The target is a bacterial MIP18 family-like domain-containing protein.

Target sequence: MLITKEKVLKKLKEVIDPELHLNIVDLGFIYGIEFSKKDSVRVKMTMTSPACPLAPYFEEEVPAVIKKIKGVKSAKVEFVFKPPWTRDKISESAKEELRMRGVPV

Starting binder: GRPRAAAYAYIVAPRRRRARVRVRVRLRDGRTFTFTVTLRRRRVRVRLRARARLRRVYIERYRSANGREIFFIYVYVDGVRILIVVRVR

All structures and binding effects described here are inferred by computation rather than observed in experiments.

In the first round, are Arg2 to Asp and Leu83 to Trp neutral for predicted binding? The binder's Arg2, in a loop, hydrogen-bonds to the backbone of target Glu19, while Leu83, on strand 7, lies against target Pro18 and Leu54.

Result: No, they are detrimental. The model cannot place this variant reliably. An acid near Glu19 or an oversized ring could be responsible.

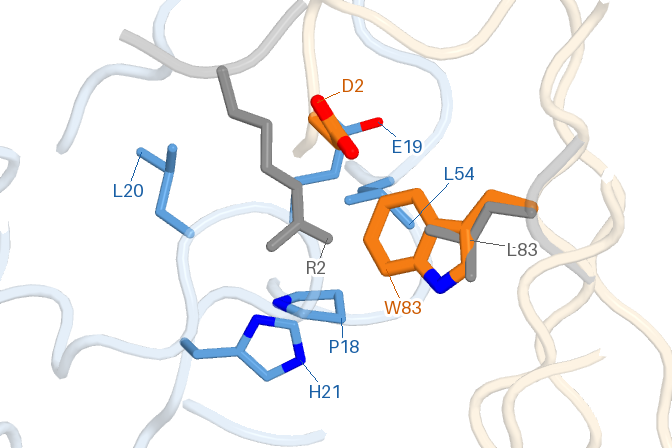
Leu83 to Trp and Arg2 to Asp, overlaid on the earlier pose near target Pro18, Glu19 and Leu54, with old side chains gray, new ones orange and target residues blue. Only one of the repeated predictions is pictured each time, with dashes for its possible hydrogen bonds; the description keeps to bonds found in a majority of the models.

Do Tyr10 to Phe and Arg81 to Glu make a better, worse or equivalent predicted binder? Tyr10, on strand 1, rests on target Pro56 and Tyr57; Arg81, on strand 7, forms a salt bridge with target Glu19.

Result: Worse, with no dependable pose. Turning a salt bridge into like-charge repulsion is a plausible cause, though the lost hydroxyl may also matter.

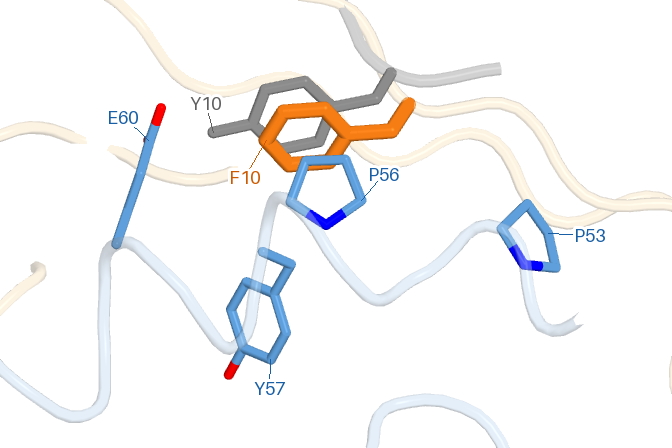
Tyr10 to Phe near target Pro56 and Tyr57.

Do Ala65 to Val and Arg87 to Gln reduce predicted binding? The binder's loop residue Ala65 nestles against target Ala64, Val65 and Lys68, its backbone hydrogen-bonding to Glu61 and Lys68. Binder Arg87, on strand 7, salt-bridges target Glu60.

Result: Yes, they reduce it, and the pose becomes uncertain. Valine may crowd a close-fitting loop, and glutamine lacks arginine's charge.

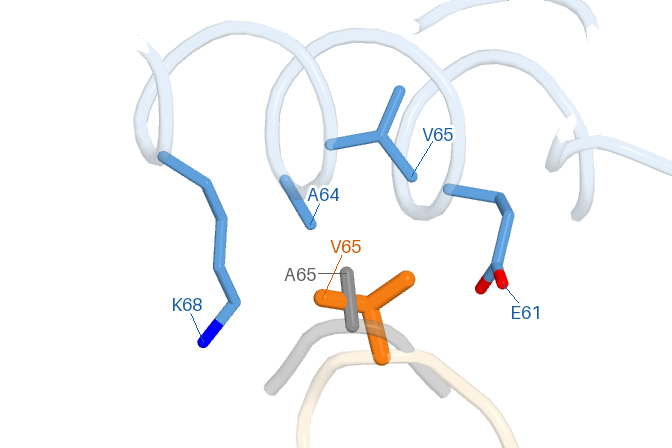
Ala65 to Val near target Glu61, Ala64, Val65 and Lys68.

Are the binder substitutions Glu60 to Gln and Leu83 to Asp neutral in the model? Binder Glu60, on strand 5, touches and hydrogen-bonds to target His21; Leu83 covers target Pro18 and Leu54.

Result: No, they are strongly detrimental. No convincing pose emerges. Aspartate is the likelier suspect, since it would put a charge against a nonpolar patch.

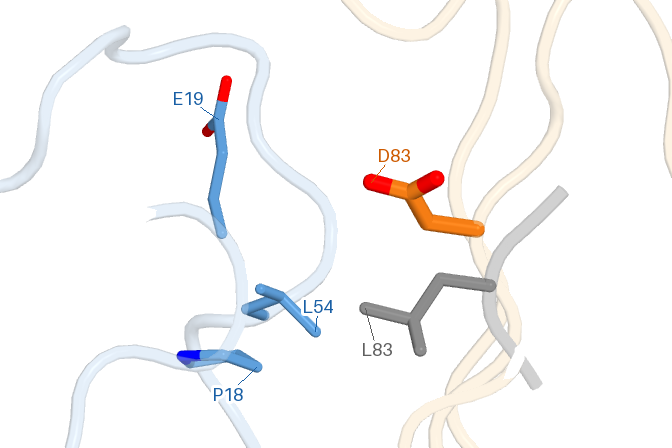
Leu83 to Asp near target Pro18, Glu19 and Leu54.

How do Tyr10 to Val and Phe72 to Leu compare with the running best, still the starting design? Tyr10 meets target Pro56 and Tyr57, and Phe72, on strand 6, meets target Pro18 and Tyr57.

Result: A much worse predicted binder, with its placement unresolved. Both rings flanking target Tyr57 are gone, and smaller side chains probably cannot cover the same surface.

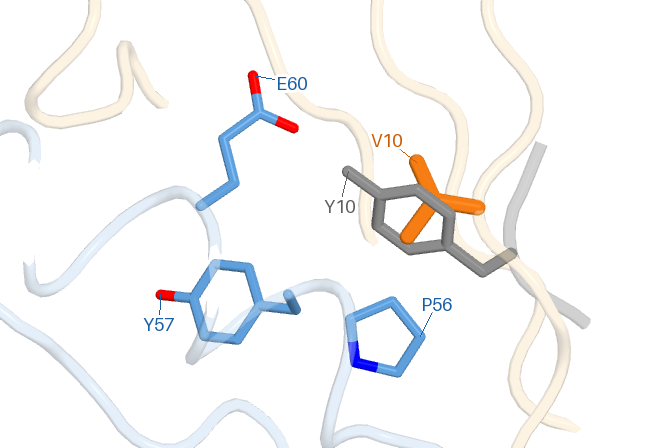
Tyr10 to Val, overlaid on the earlier pose near target Pro56 and Tyr57.

Do Arg2 to Pro and Tyr8 to Phe weaken modelled binding? Both original residues hydrogen-bond to target Glu19, and Tyr8, on strand 1, also presses against Glu19, Pro53 and Leu54.

Result: No, predicted binding holds, and the running best stays. Pro2 touches target Leu20, while Phe8 keeps tyrosine's packing. The lost hydrogen bonds seem dispensable, or else are offset by the new contact.

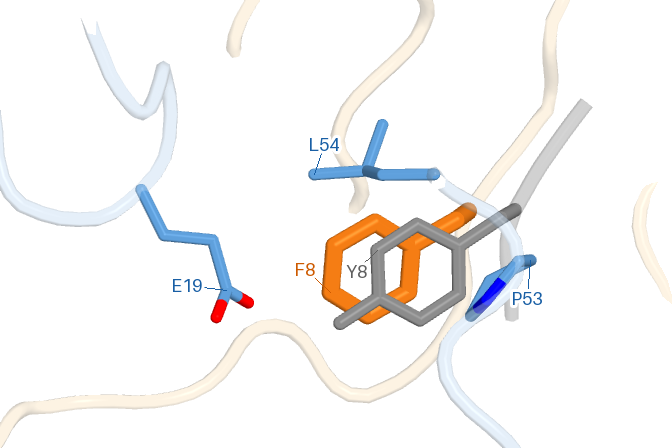
Tyr8 to Phe near target Glu19, Pro53 and Leu54.

Is predicted binding indifferent to Arg4 to Phe and Tyr8 to Lys? The binder's loop residue Arg4 hydrogen-bonds to target Ser49, and Tyr8 sits against target Glu19, Pro53 and Leu54.

Result: No, they are strongly beneficial, and both enter the running best. Phe4 settles against target Glu19, Leu20 and Arg87. Lys8 preserves the old packing and adds a salt bridge to Glu19, which also gains contacts from binder Ala5, Arg81 and Leu83. Lysine's long hydrocarbon stem and charged tip seem well matched to this mixed surface, although Phe4 may share the credit.

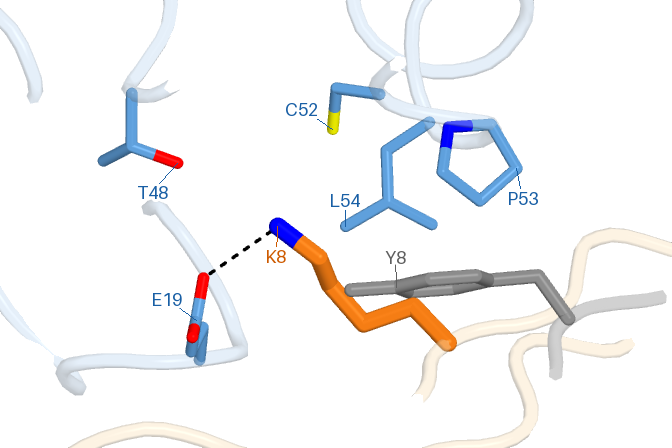
Tyr8 to Lys near target Glu19, Pro53 and Leu54.

Where do the binder substitutions Val85 to Phe and Arg87 to His leave predicted binding: better, worse or equivalent? On strand 7, Val85 touches target Leu54 and Arg87 pairs with target Glu60.

Result: Much worse. Phe85 reaches target Pro18 as well, but His87 offers Glu60 a hydrogen bond in place of the salt bridge. Binder Ala5 and Lys8 lose some packing, suggesting that the interface shifts.

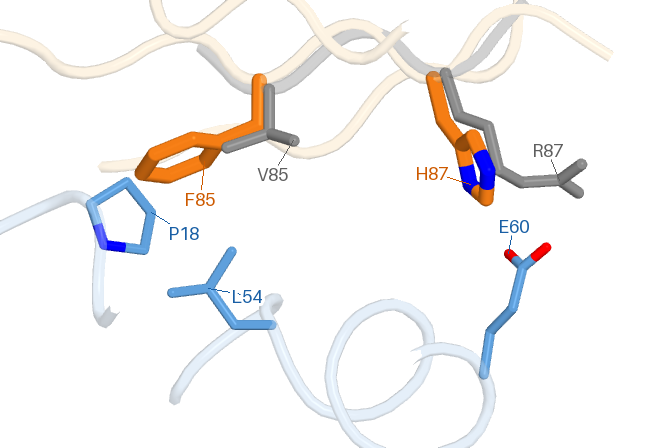
Val85 to Phe and Arg87 to His near target Pro18, Leu54 and Glu60.

Do Phe4 to Trp and binder Arg87 to Tyr lower predicted affinity? Phe4 contacts the target's Glu19, Leu20 and Arg87, while the binder's own Arg87 salt-bridges target Glu60.

Result: Yes, they lower it. Trp4 extends to target Thr48, Trp85 and Val103 and hydrogen-bonds to the Pro104 backbone. Tyr87 hydrogen-bonds to Glu60 but has no charge to pair with it. The broader contact may not repay that loss.

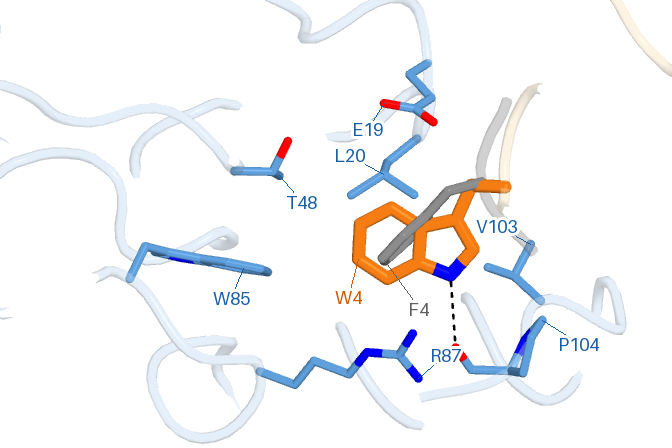
Phe4 to Trp near target Glu19, Leu20, Thr48, Trp85, Arg87, Val103 and Pro104.

Are Lys8 to Phe and Phe72 to Ile neutral for computed binding? Lys8 salt-bridges target Glu19 and lies along Pro53 and Leu54; Phe72 spans target Pro18 and Tyr57.

Result: No, they are strongly detrimental. Phe8 keeps the packing without the salt bridge, and Ile72 reaches only Pro18. Binder Phe4 and Ala5 also stop packing against Glu19, so both regions probably suffer.

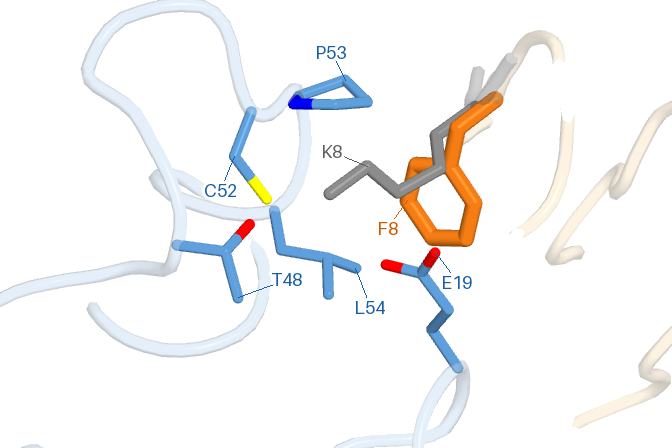
Lys8 to Phe near target Glu19, Pro53 and Leu54.

Do Lys8 to Asp and Tyr74 to Gln give a better, worse or equivalent binder in the model? Lys8 pairs with target Glu19, while Tyr74, on strand 6, touches target Pro18 and hydrogen-bonds to its backbone.

Result: Much worse. Asp8 only grazes target Pro56, and Gln74 hardly reaches Pro18 and His21. A short acid is probably repelled by Glu19, and glutamine lacks tyrosine's reach and flat face.

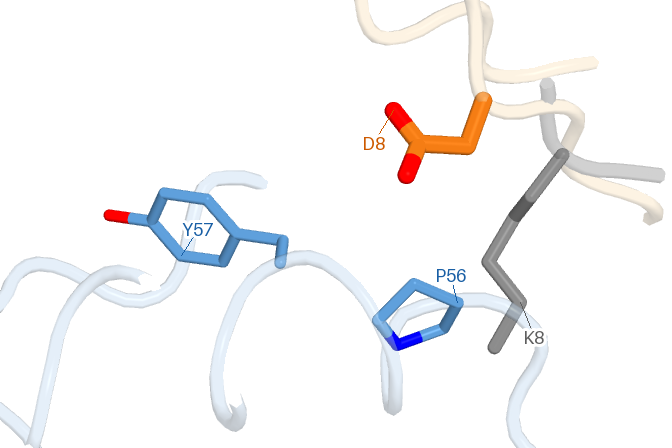
Lys8 to Asp near target Pro56 and Tyr57, with the old binder overlaid on the new pose.

Do Phe72 to Gln and Leu83 to Gln reduce expected binding? Both original residues touch target Pro18, with Phe72 also meeting Tyr57 and Leu83 meeting Glu19.

Result: Yes, sharply. Both glutamines hydrogen-bond to the Pro18 backbone, but position 72 loses Tyr57 and binder Ala5 loses Glu19. Polar contacts appear to be poor compensation for nonpolar cover here.

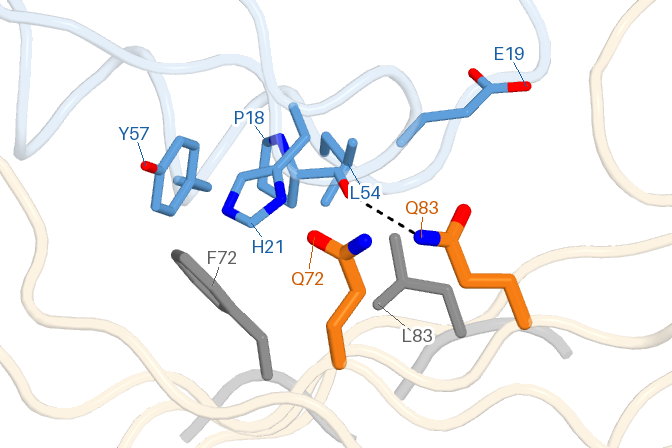
Phe72 to Gln and Leu83 to Gln near target Pro18, Glu19 and Tyr57.

Are Ala5 to Arg and Leu83 to Phe neutral as far as predicted binding goes? The binder's loop residue Ala5 tucks against target Glu19 and hydrogen-bonds to it through its backbone. Leu83 contacts target Pro18 and Glu19.

Result: No, they are strongly detrimental. Arg5 finds no lasting partner, Phe83 trades Glu19 for Leu54, and binder Phe4 loses its packing. The added bulk at either position may push the loop away.

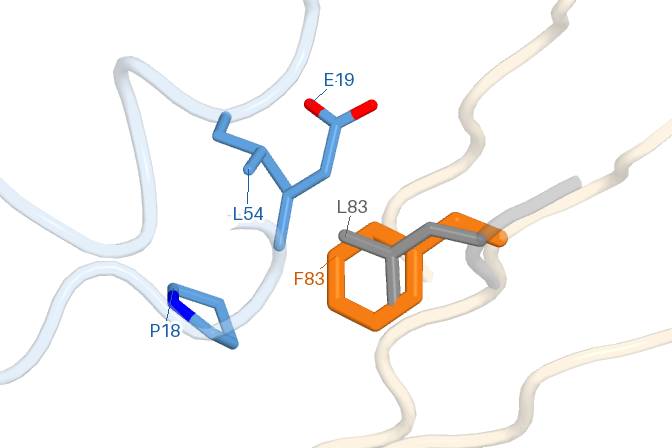
Leu83 to Phe near target Pro18, Glu19 and Leu54.

Is the binder predicted to be better, worse or equivalent with Arg68 to Ser and Ile70 to Leu? On strand 6, Arg68 salt-bridges target Glu60 and Ile70 touches target Tyr57.

Result: Better, and both substitutions join the running best. Ser68 scarcely meets Glu60, but Leu70 now contacts target Glu61 as well as Tyr57. Binder Asn66 gains a hydrogen bond to Glu60 and touches target Ala64, while binder Ser64 replaces Tyr62 as a hydrogen-bond partner of Glu61. Removing the long arginine may let this region settle, or leucine's shape may simply fit better.

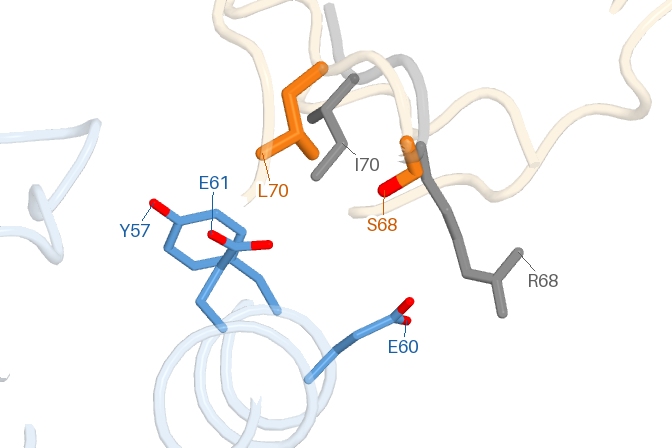
Ile70 to Leu and Arg68 to Ser near target Tyr57, Glu60 and Glu61.

Do Asn66 to Tyr and Ser68 to Arg cut into predicted binding? The binder's loop residue Asn66 hydrogen-bonds to target Glu60 and touches Ala64; Ser68 only brushes that glutamate.

Result: Yes, they reduce it. Tyr66 lies against both target residues without the hydrogen bond, and Arg68 does not recover its former salt bridge. Binder Leu70 loses target Glu61, suggesting that the larger residues disturb the local fit.

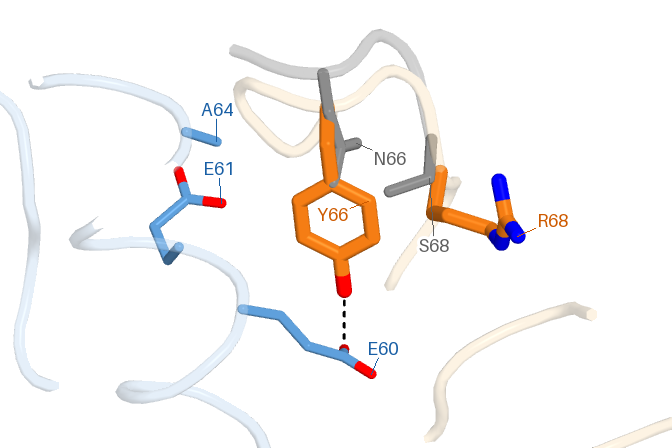
Asn66 to Tyr and Ser68 to Arg near target Glu60, Glu61 and Ala64.

Does the model treat binder Glu60 to Asp and Leu83 to Tyr as neutral? Binder Glu60 hydrogen-bonds to target His21, and Leu83 sits against target Pro18 and Glu19.

Result: No, they are detrimental. Asp60 keeps the His21 contacts, whereas Tyr83 gains a hydrogen bond to the Glu19 backbone but leaves Pro18. That makes position 83 the likelier source of the decline.

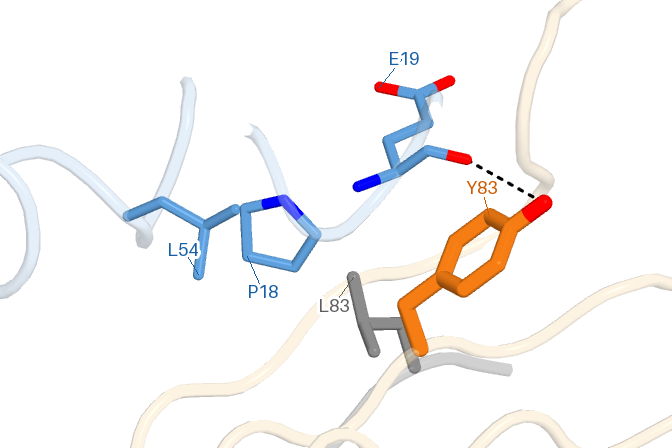
Leu83 to Tyr near target Pro18, Glu19 and Leu54.

How do Lys8 to Phe and Ala9 to Val fare against the running best? Lys8 salt-bridges target Glu19 and lines Cys52, Pro53 and Leu54; its neighbour Ala9 only skims the last two.

Result: A worse predicted binder. Phe8 gives up the salt bridge and Cys52, and Val9 makes no consistent contact. Since Ala9 hardly touched the target, the missing lysine is the likelier explanation.

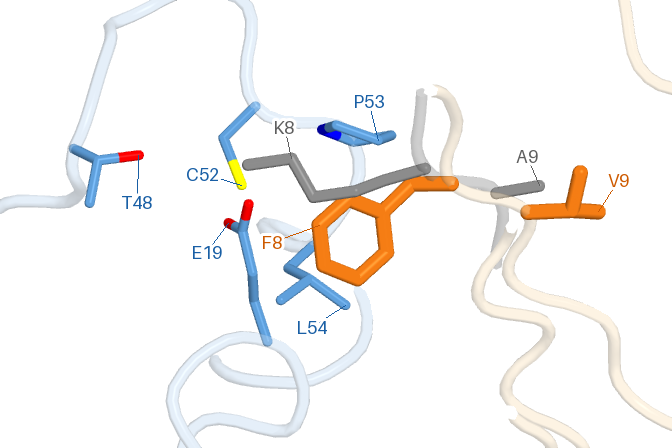
Lys8 to Phe and Ala9 to Val near target Glu19, Cys52, Pro53 and Leu54.

Do binder Glu60 to Phe and Arg81 to Lys reduce computed binding? Binder Glu60 touches and hydrogen-bonds to target His21, while Arg81 now makes only glancing contact with target Glu19.

Result: No, predicted binding holds, and the running best is unchanged. Phe60 rests against His21, and Lys81 hydrogen-bonds to the Glu19 backbone. These contacts may offset the hydrogen bond lost at His21.

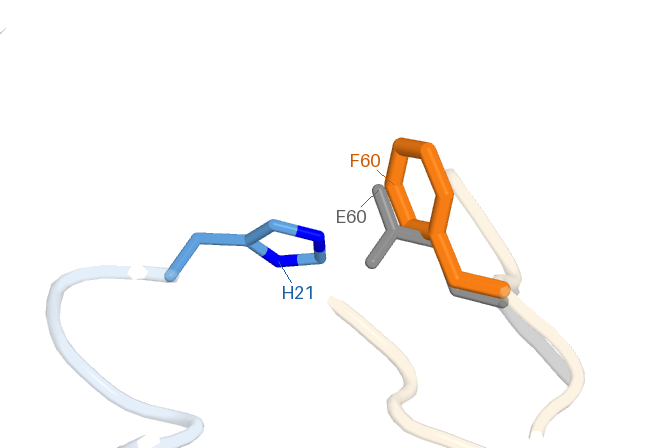
Glu60 to Phe near target His21.

Are Tyr10 to Val and Asn66 to His neutral for predicted affinity? Tyr10 covers target Pro56 and Tyr57, and Asn66 contacts target Glu60 and Ala64.

Result: No, they are strongly detrimental, leaving no trustworthy pose. Both variants carrying Val10 fare this way, which points to the missing ring without clearing His66.

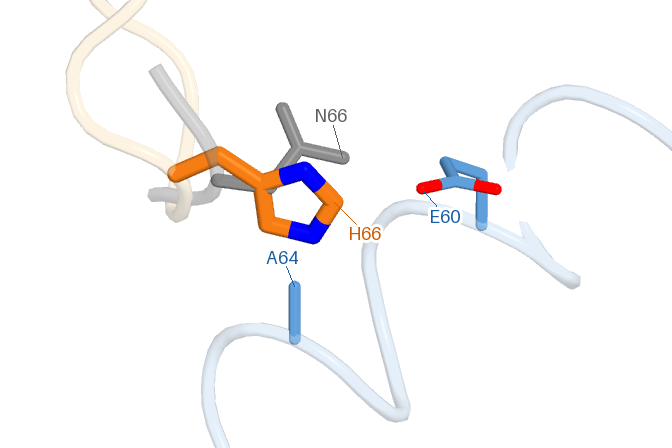
Asn66 to His near target Glu60 and Ala64.

The best design overall carries Arg4 to Phe, Tyr8 to Lys, Arg68 to Ser and Ile70 to Leu. It is predicted to bind far better than the start, with a confidently modelled interface.

Final binder: GRPFAAAKAYIVAPRRRRARVRVRVRLRDGRTFTFTVTLRRRRVRVRLRARARLRRVYIERYRSANGSELFFIYVYVDGVRILIVVRVR

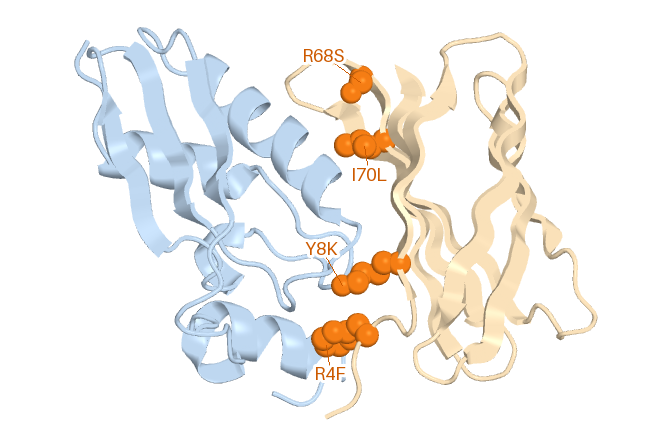
The final complex, with the target pale blue, the binder pale orange and side chains that differ from the start as orange spheres.

So what does this target want? Every substitution was tested with a partner, so individual preferences remain inferences. Around target Glu19, the predictions favor Lys8 for charge and packing, Phe4 reaching to Leu20, and a small Ala5 that lets the backbone approach.

Across target Pro18, Leu54, Pro56 and Tyr57, they favor aromatic rings at binder positions 10, 72 and 74, with aliphatic Leu70, Leu83 and Val85 alongside. Near the target's Glu60 and Glu61, they favor binder Arg87 for its positive charge, together with compact residues at 65, 66 and 68. Binder positions 2 and 60 look more forgiving.

The predictions argue against acids facing target Glu19, smaller or polar replacements for the central rings, bulky or polar residues at binder position 83, and giving up the charge at binder position 87, even when the replacement offers a hydrogen bond.